User: The target is an antibiotic biosynthesis monooxygenase from Alphaproteobacteria: MSGFVIIVDFRLKEGALAAFRPMIDANATASVRDEPGCRRFDVVEPEEEPGRILIYEIYDDAAAFEYHCRTPHFLNFDAQSAPLLNEKKIIRAALVCEGSS

The starting binder is a nanobody: EVQLQASGGGLVQAGGSLRLSCAASGSIVFVISMAWYRQSPGKERELVAKSFHGETKYADSVKGRFTISNDAAKNTVDLQMNSLKPEDTAVYYCNALLLRQVGVTTILADVWGQGTQVTVSS

This is the structural model for those sequences.
Amino acid sequence: MSGFVIIVDFRLKEGALAAFRPMIDANATASVRDEPGCRRFDVVEPEEEPGRILIYEIYDDAAAFEYHCRTPHFLNFDAQSAPLLNEKKIIRAALVCEGSS
Amino acid sequence: EVQLQASGGGLVQAGGSLRLSCAASGSIVFVISMAWYRQSPGKERELVAKSFHGETKYADSVKGRFTISNDAAKNTVDLQMNSLKPEDTAVYYCNALLLRQVGVTTILADVWGQGTQVTVSS
């Protein structure tokens, strides 16, 4: 109820990071800027794990995530990034606690 | 490829109950929503009940009589239909909005099952 969470784990092909980062960064920026229901879209690079990118996404609800999946920026990212990937793992989760001040 | 398999229809007397079940199978990352629609002869298909990740919506004509429930682990949705009336007679269709993957490509899919007949006699 408090948020519809998506976590994405990308495993990139060797040498693909430099090409991939602008694509995912643009998708992240467009998602927060242009989607009323996208609360957060973080691009995370685990240190000492070359070729791995994690995404932490929060949407208002399932309908907001459906909207995201139909946006041009997502569809373009998904199509353009596919040749750069070895694996893409998508996890749906509930936001059960948000640490706040 | 994703398929929806529906079951549980049949003939029942007015005032009786039926339980419809629908299971999604195939290459599914996760299901976003599952729903039941129905279509009577000469009418357009109408929403009966929809389950969205912890929320539900019902047509006014079935509120209090029908209950939708889903099992996200099994990708199933059930419709418990109580206090059935002759006007509930229709073909019932399950529907799922879901995310699937072909390799690393993500596909939003709107999938429909084959209908199951529900007939309520007076």

Where do they meet, numbering each chain sequentially?

Reply: The target offers a helical face, including Phe65, Glu66, Cys69, Arg70, Phe74 and Asp78, beside strand residues Ile6, Lys88, Ile90 and Arg92. All three of the binder's CDR loops touch this site. Every structure and binding effect here is computed, not measured.

User: Is F30V/I32M/L97F predicted to be good or bad for binding?

Reply: Very bad, with no reliable placement on the target. Originally, binder Phe30 rests against target Ile6, Phe65 and Arg92, binder Ile32 against Ala62 and Phe65, and binder Leu97 against Glu66. Shrinking Phe30 may cost hydrophobic contact, but the mutations can't be separated.

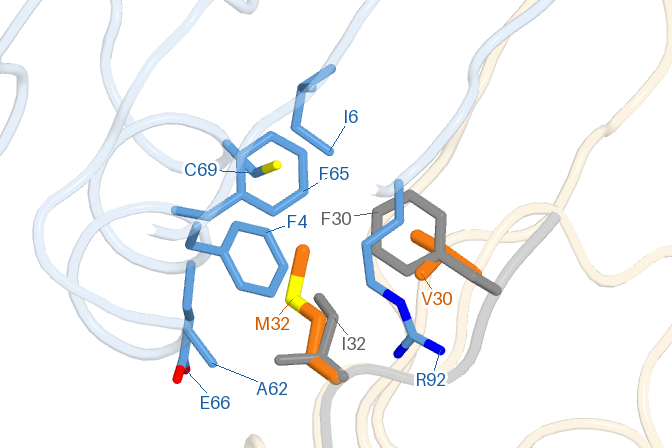
F30V/I32M overlaid on the earlier pose near target Ile6, Phe65 and Arg92, with old side chains gray, new ones orange and target residues blue. Each close-up shows one of several predicted models, with close polar atoms joined by dashes; the description keeps to bonds found in a majority of the models.

User: So if I introduce Q101E/T105K/T106I, does predicted binding go down?

Reply: Yes, sharply, and the pose becomes uncertain. In the starting CDR3, Gln101 hydrogen-bonds to the backbone of target Lys88, Thr105 grazes target Asp78 and Ala82, and Thr106 hydrogen-bonds to Asp78 and Lys88. Isoleucine lacks threonine's hydroxyl, which may matter, though both charges are also new.

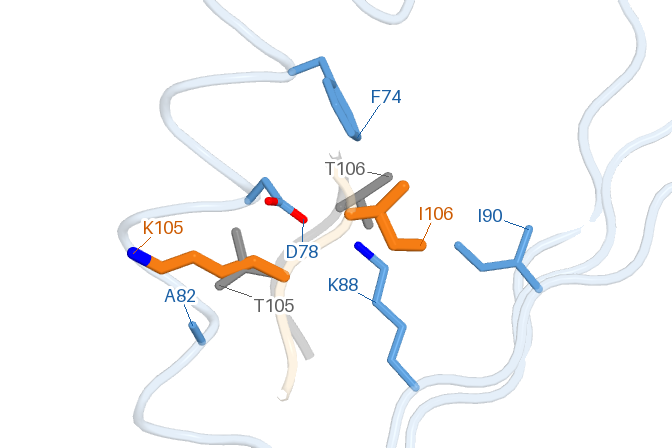
T106I/T105K overlaid on the earlier pose near target Asp78, Ala82 and Lys88.

User: Identify the impact of L97I/L99T/T105V on binding strength.

Reply: Predicted strength falls steeply, leaving no dependable pose. Binder Leu97 lies against target Glu66 and binder Leu99 against target Phe65, while position 105 is peripheral. A small polar threonine plausibly covers Phe65 poorly, but this round doesn't isolate it.

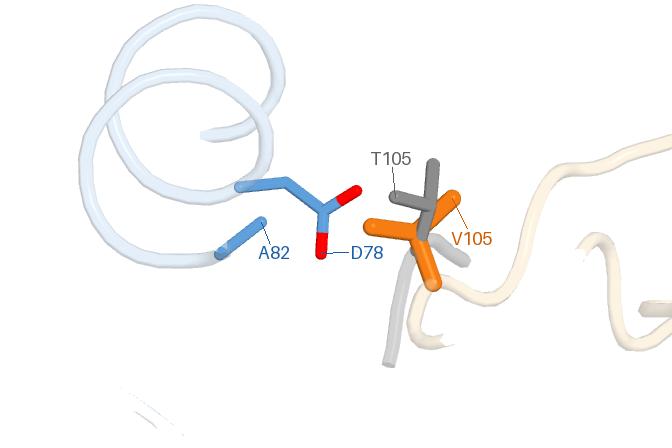
T105V overlaid on the earlier pose near target Asp78 and Ala82.

User: Judge the L97V variant: does binding drop?

Reply: No, it is predicted to climb. Binder Val97, in CDR3, touches target Glu66 just as leucine does, so the contacts don't explain the gain. This becomes the running best.

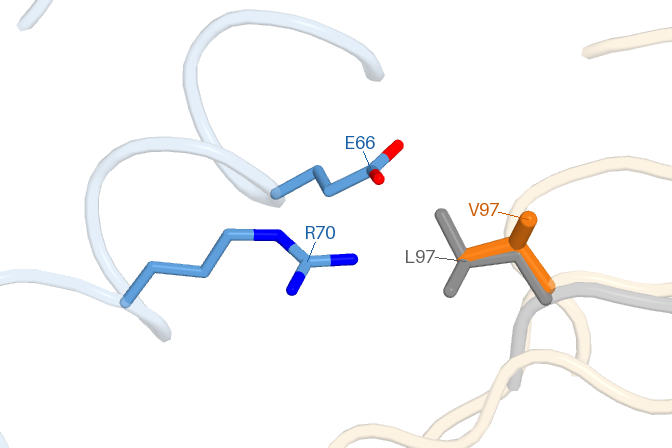
L97V beside target Glu66 and Arg70.

User: Good or bad for binding: V97F/T106V?

Reply: Very bad in the prediction, which settles on no trustworthy pose. A large ring replaces binder Val97 beside target Glu66, and binder position 106 loses its hydroxyl beside target Asp78 and Lys88. Either could be responsible.

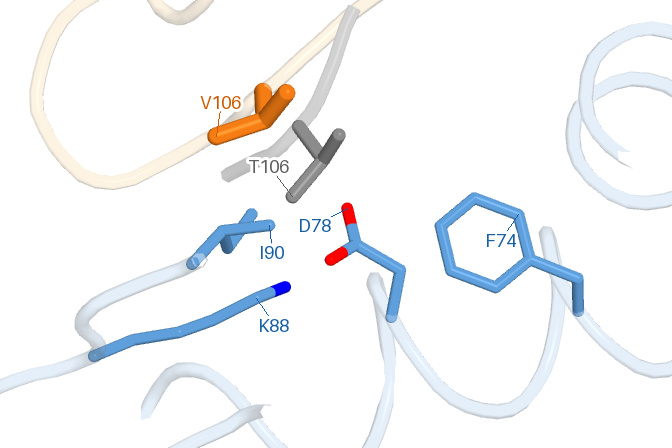
T106V overlaid on the earlier pose near target Phe74, Asp78 and Lys88.

User: So if I introduce only T106V, does binding go down?

Reply: Yes, the modelled drop is large, again without a credible pose. Valine has nearly threonine's shape but no side-chain hydrogen bonding. That suggests the binder's Thr106 hydroxyl matters in this particular design, where the residue bonds to target Asp78 and Lys88.

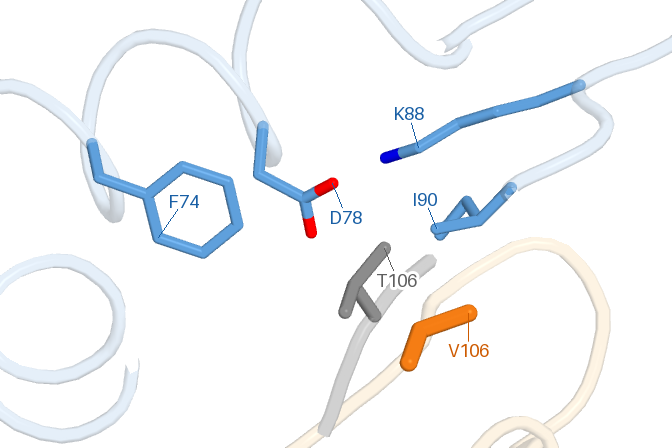
T106V overlaid on the earlier pose beside target Asp78, Lys88 and Ile90.

User: What impact does F52Y/V104N/I107H have on binding strength?

Reply: Predicted strength decreases greatly, and the binder can't be placed reliably. In the running best, Phe52 in CDR2 and Ile107 in CDR3 make no consistent contact, while Val104 nestles against target Ala82, Leu85, Glu87 and Lys88. All three become more polar, and the cause is unresolved.

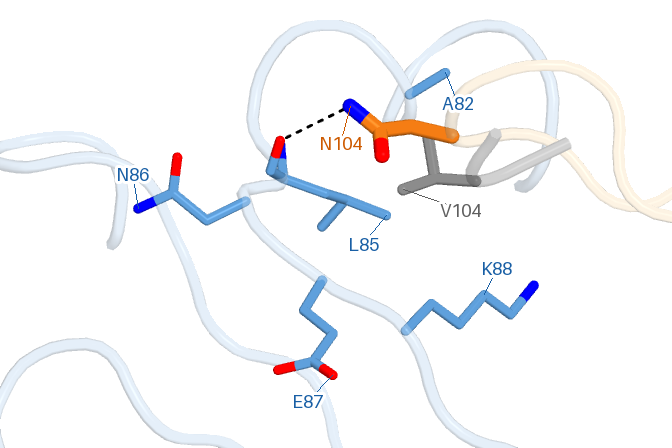
V104N near target Ala82, Leu85, Glu87 and Lys88.

User: Judge F30L/I32V/L108M: does binding drop?

Reply: Yes, heavily in the model. In CDR1, Leu30 trades target Ile6, Phe65 and Arg92 for Phe4 and Glu66, while Val32 trades Ala62 and Phe65 for Glu66. Binder Met108 only brushes target Glu66 and Arg70, where leucine sits against Cys69 and Arg70. Binder Thr106 also loses hydrogen bonds. The smaller CDR1 side chains may let the binder slip off Phe65.

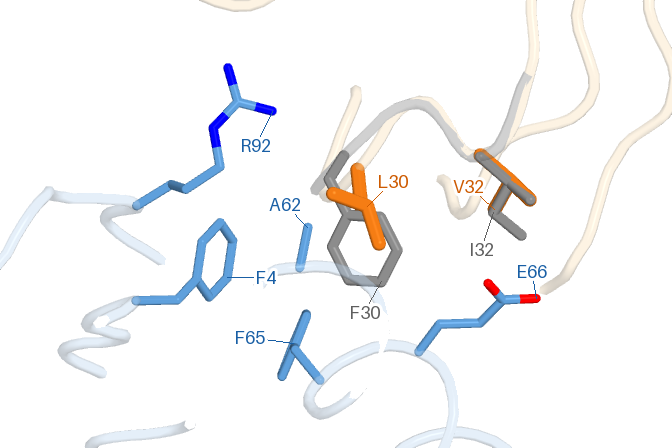
F30L/I32V near target Phe4, Phe65 and Glu66, with the old binder overlaid on the new pose.

User: Is L99F/Q101N/T105H good or bad for binding?

Reply: Bad, as predicted. Binder Phe99 keeps leucine's contacts with target Phe65 and Ile90, and His105 stays peripheral. The shorter Asn101 loses the hydrogen bond to target Lys88's backbone. That and lost packing at binder positions 30, 32 and 104 may outweigh new polar bonds to target Glu66.

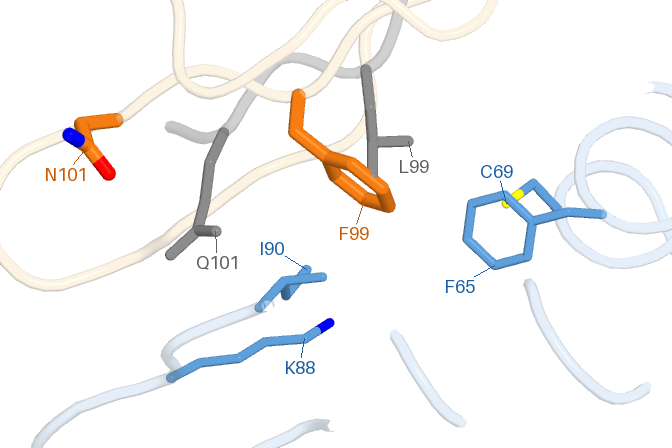
L99F/Q101N near target Phe65, Lys88 and Ile90.

User: So if I introduce L99T, does binding go down?

Reply: Yes, predicted binding plunges and no convincing pose remains. Binder Leu99 covers target Phe65 and Ile90, and threonine is probably too short and polar for that greasy patch. This could also account for the third round.

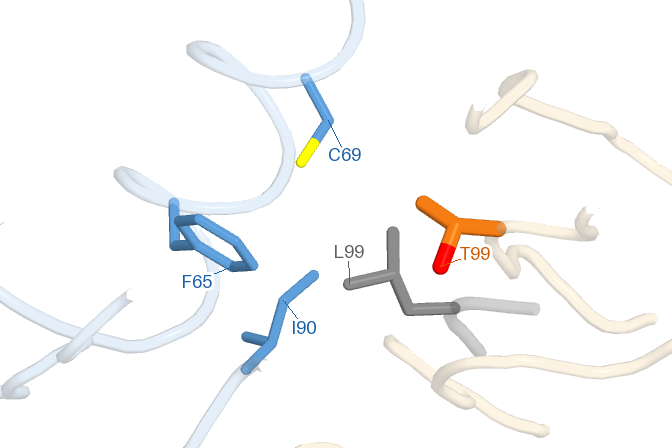
L99T near target Phe65, Cys69 and Ile90.

User: Identify the impact of H53D/V104N/I107H.

Reply: Predicted binding strength increases, making this the running best. In CDR2, His53 leans on target Phe4 and Arg92, whereas Asp53 forms a salt bridge with Arg92 and hydrogen-bonds to Ala62's backbone. Binder Asn104 gives up some packing but bonds to target Leu85's backbone, and His107 has no stable contact. Binder Thr106 loses target Phe74 and its side-chain bond to Asp78.

The seventh round differs only in having F52Y instead of H53D, so Asp53 may help, Tyr52 may hurt there, or both.

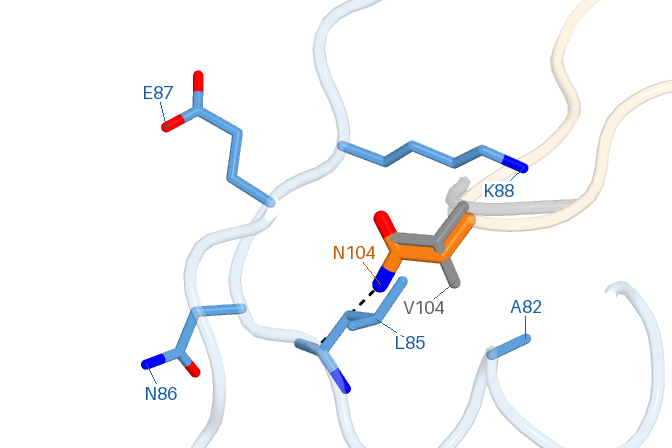
V104N beside target Ala82, Leu85 and Lys88.

User: Judge T106F: does binding drop?

Reply: Yes, it is expected to drop. Binder Phe106 keeps the backbone bond to target Asp78 and the contact with Ile90, but merely rests against Lys88 instead of hydrogen-bonding. Binder Leu99 loses target Ile90, so the bulky ring may be disturbing its neighbours.

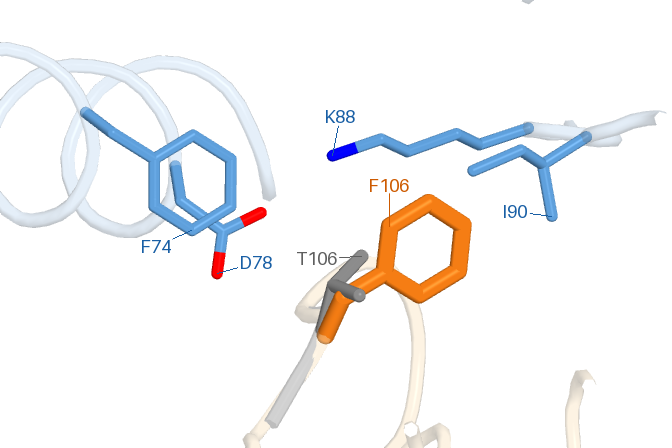
T106F near target Asp78, Lys88 and Ile90.

User: Good or bad for binding: F52Y/V97F/T106V?

Reply: Good, by prediction, and it becomes the running best. Binder Tyr52 lies against target Ala62, Ala63 and Glu66, where phenylalanine has no lasting contact. Binder Phe97 extends from target Glu66 to Cys69 and Arg70. Binder Val106 gives up its hydrogen bonds but keeps target Ile90. Binder Ser33 gains a hydrogen bond, and Lys50 a salt bridge, to target Glu66.

Each mutation appears in an earlier losing variant, so context matters. A firmer hold on the helix may make the Thr106 hydroxyl dispensable.

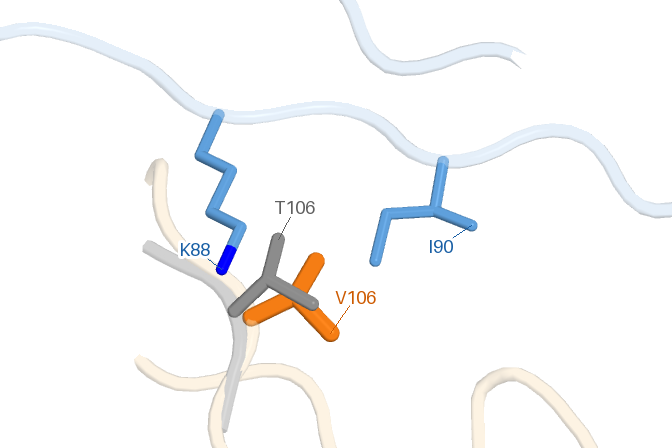
T106V near target Lys88 and Ile90, with the old binder overlaid on the new pose.

User: So if I introduce L99M, does binding go down?

Reply: No, predicted binding holds about steady. Binder Met99 touches target Ile90 as leucine does, and both are sizeable and hydrophobic, unlike threonine. The running best keeps Leu99.

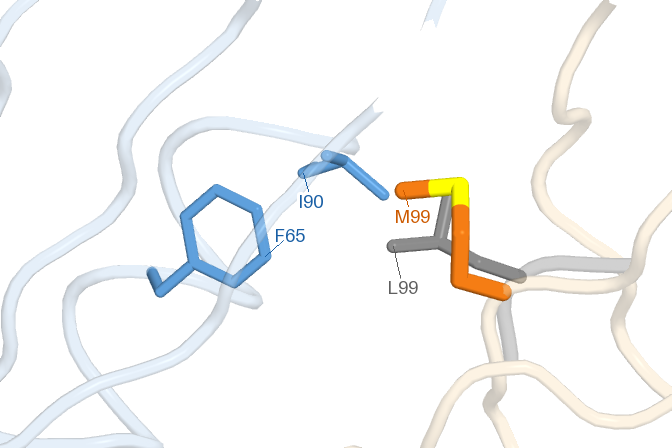
L99M near target Phe65 and Ile90.

User: What is the impact of L99M/L108P on binding strength?

Reply: It increases in the model, and both mutations enter the running best. Binder Met99 stays on target Ile90, and Pro108 keeps leucine's contacts with target Cys69 and Phe74. Binder His107 gains a hydrogen bond to target Asp78 and Thr105 reaches target Leu85, though Phe30 loses target Ile6. Since L99M alone is neutral, proline likely supplies the gain, perhaps by stiffening CDR3.

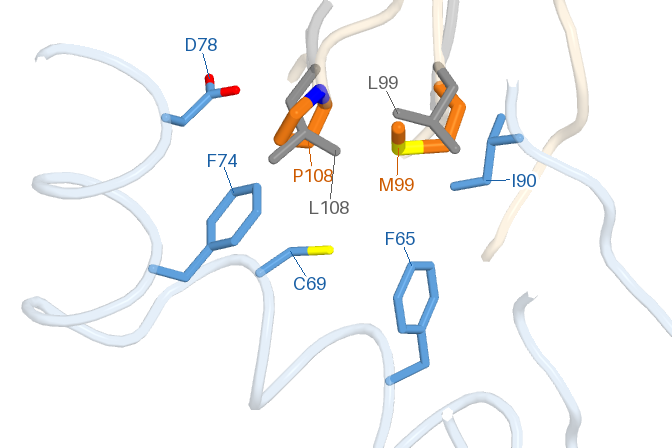
L108P/L99M near target Cys69, Phe74, Asp78 and Ile90.

User: Judge F30W/Y52D: does binding drop?

Reply: Yes, predicted binding falls. Binder Trp30 keeps target Phe65 and Arg92 and swaps Ile90 for Phe4 and Ile6, while binder Val31 loses its backbone bond to Arg92. Binder Asp52 gives up tyrosine's packing and hydrogen bond, and sets a negative charge beside target Glu66. Repulsion is a plausible cause, though tryptophan may contribute.

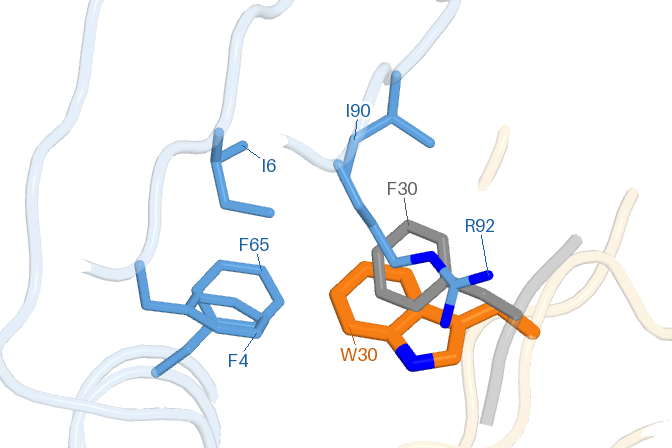
F30W near target Phe4, Ile6, Phe65 and Arg92.

User: Is V106Y/P108Y good or bad for binding?

Reply: Very bad, according to the model. Binder Tyr106 keeps target Ile90, touches Lys89 and gains a backbone bond to Lys88. However, binder Tyr108 retains only target Phe74, losing Cys69. Binder His107 also loses target Asp78, and Phe30 loses target Phe65. The two large rings probably displace the loop.

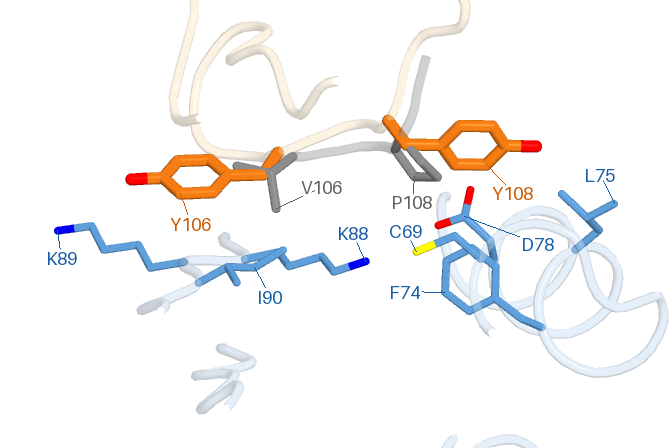
P108Y/V106Y near target Cys69, Phe74, Lys88 and Ile90.

User: So if I introduce T105Y/H107K, does binding go down?

Reply: Yes, it is predicted to drop. Binder Tyr105 keeps target Lys88 but loses Leu85, while binder Lys107 replaces histidine's hydrogen bond to target Asp78 with a salt bridge. Binder Asp53 also regains its bridge to target Arg92. These mostly attractive changes don't explain the decline.

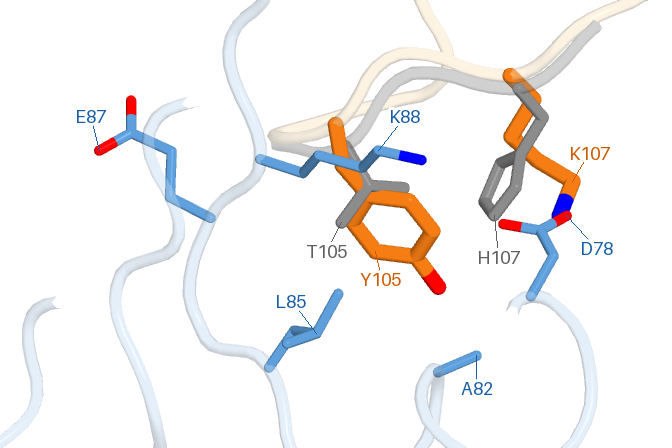
T105Y/H107K near target Asp78, Leu85 and Lys88.

User: Identify the impact of S33P/H107T.

Reply: Predicted strength decreases greatly. Binder Thr107 preserves a hydrogen bond to target Asp78, but Pro33 in CDR1 only touches target Glu66, losing serine's hydrogen bond. Proline also restricts the backbone, making it the likelier cause, though it isn't tested alone.

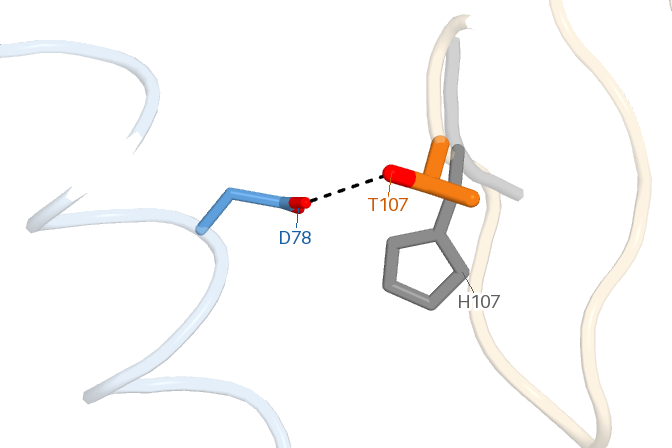
H107T beside target Asp78.

User: Which design comes out best overall?

Reply: The running best from the L99M/L108P round, which has a confident modelled interface and is predicted to bind far better than the start. It carries F52Y/H53D/L97F/L99M/V104N/T106V/I107H/L108P.

Its sequence is: EVQLQASGGGLVQAGGSLRLSCAASGSIVFVISMAWYRQSPGKERELVAKSYDGETKYADSVKGRFTISNDAAKNTVDLQMNSLKPEDTAVYYCNAFLMRQVGNTVHPADVWGQGTQVTVSS

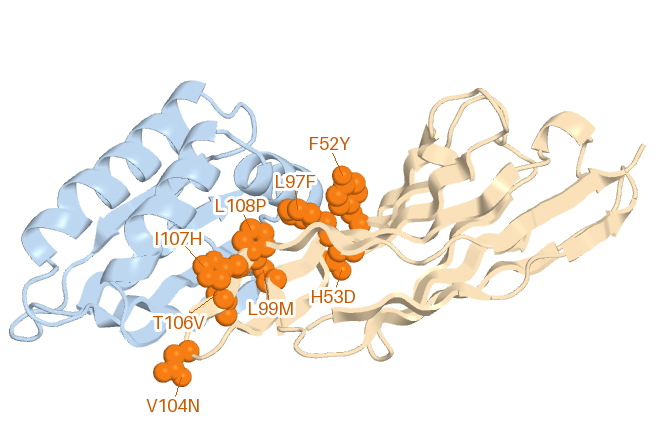
The final complex, with the target pale blue, the binder pale orange and side chains that differ from the start as orange spheres.

User: What does this target want from a binder?

Reply: The predictions favor hydrophobic cover for target Phe65 and Ile90: phenylalanine at binder position 30, isoleucine at 32, and leucine or methionine at 99. Target Glu66 suits polar and positive partners, supplied by binder Ser33, Lys50 and Tyr52. Binder Phe97 and Pro108 cover the helical face around target Cys69, and binder Asp110 pairs with target Arg70.

Along CDR3, they favor a compact residue at 106, with threonine needed in the early design and valine accepted once its neighbours change. Binder His107 hydrogen-bonds to target Asp78, while the backbones of binder Asn104 and Val31 bond to target Lys88 and Arg92, respectively. Binder Asp53 arrives in an improved design, but its salt bridge comes and goes and is absent from the final model.

The predictions disfavor threonine at binder position 99 and a large ring at 106. Less certainly, since they come only in combinations, they also disfavor a smaller residue at 30, proline at 33, aspartate at 52 and tyrosine at 108.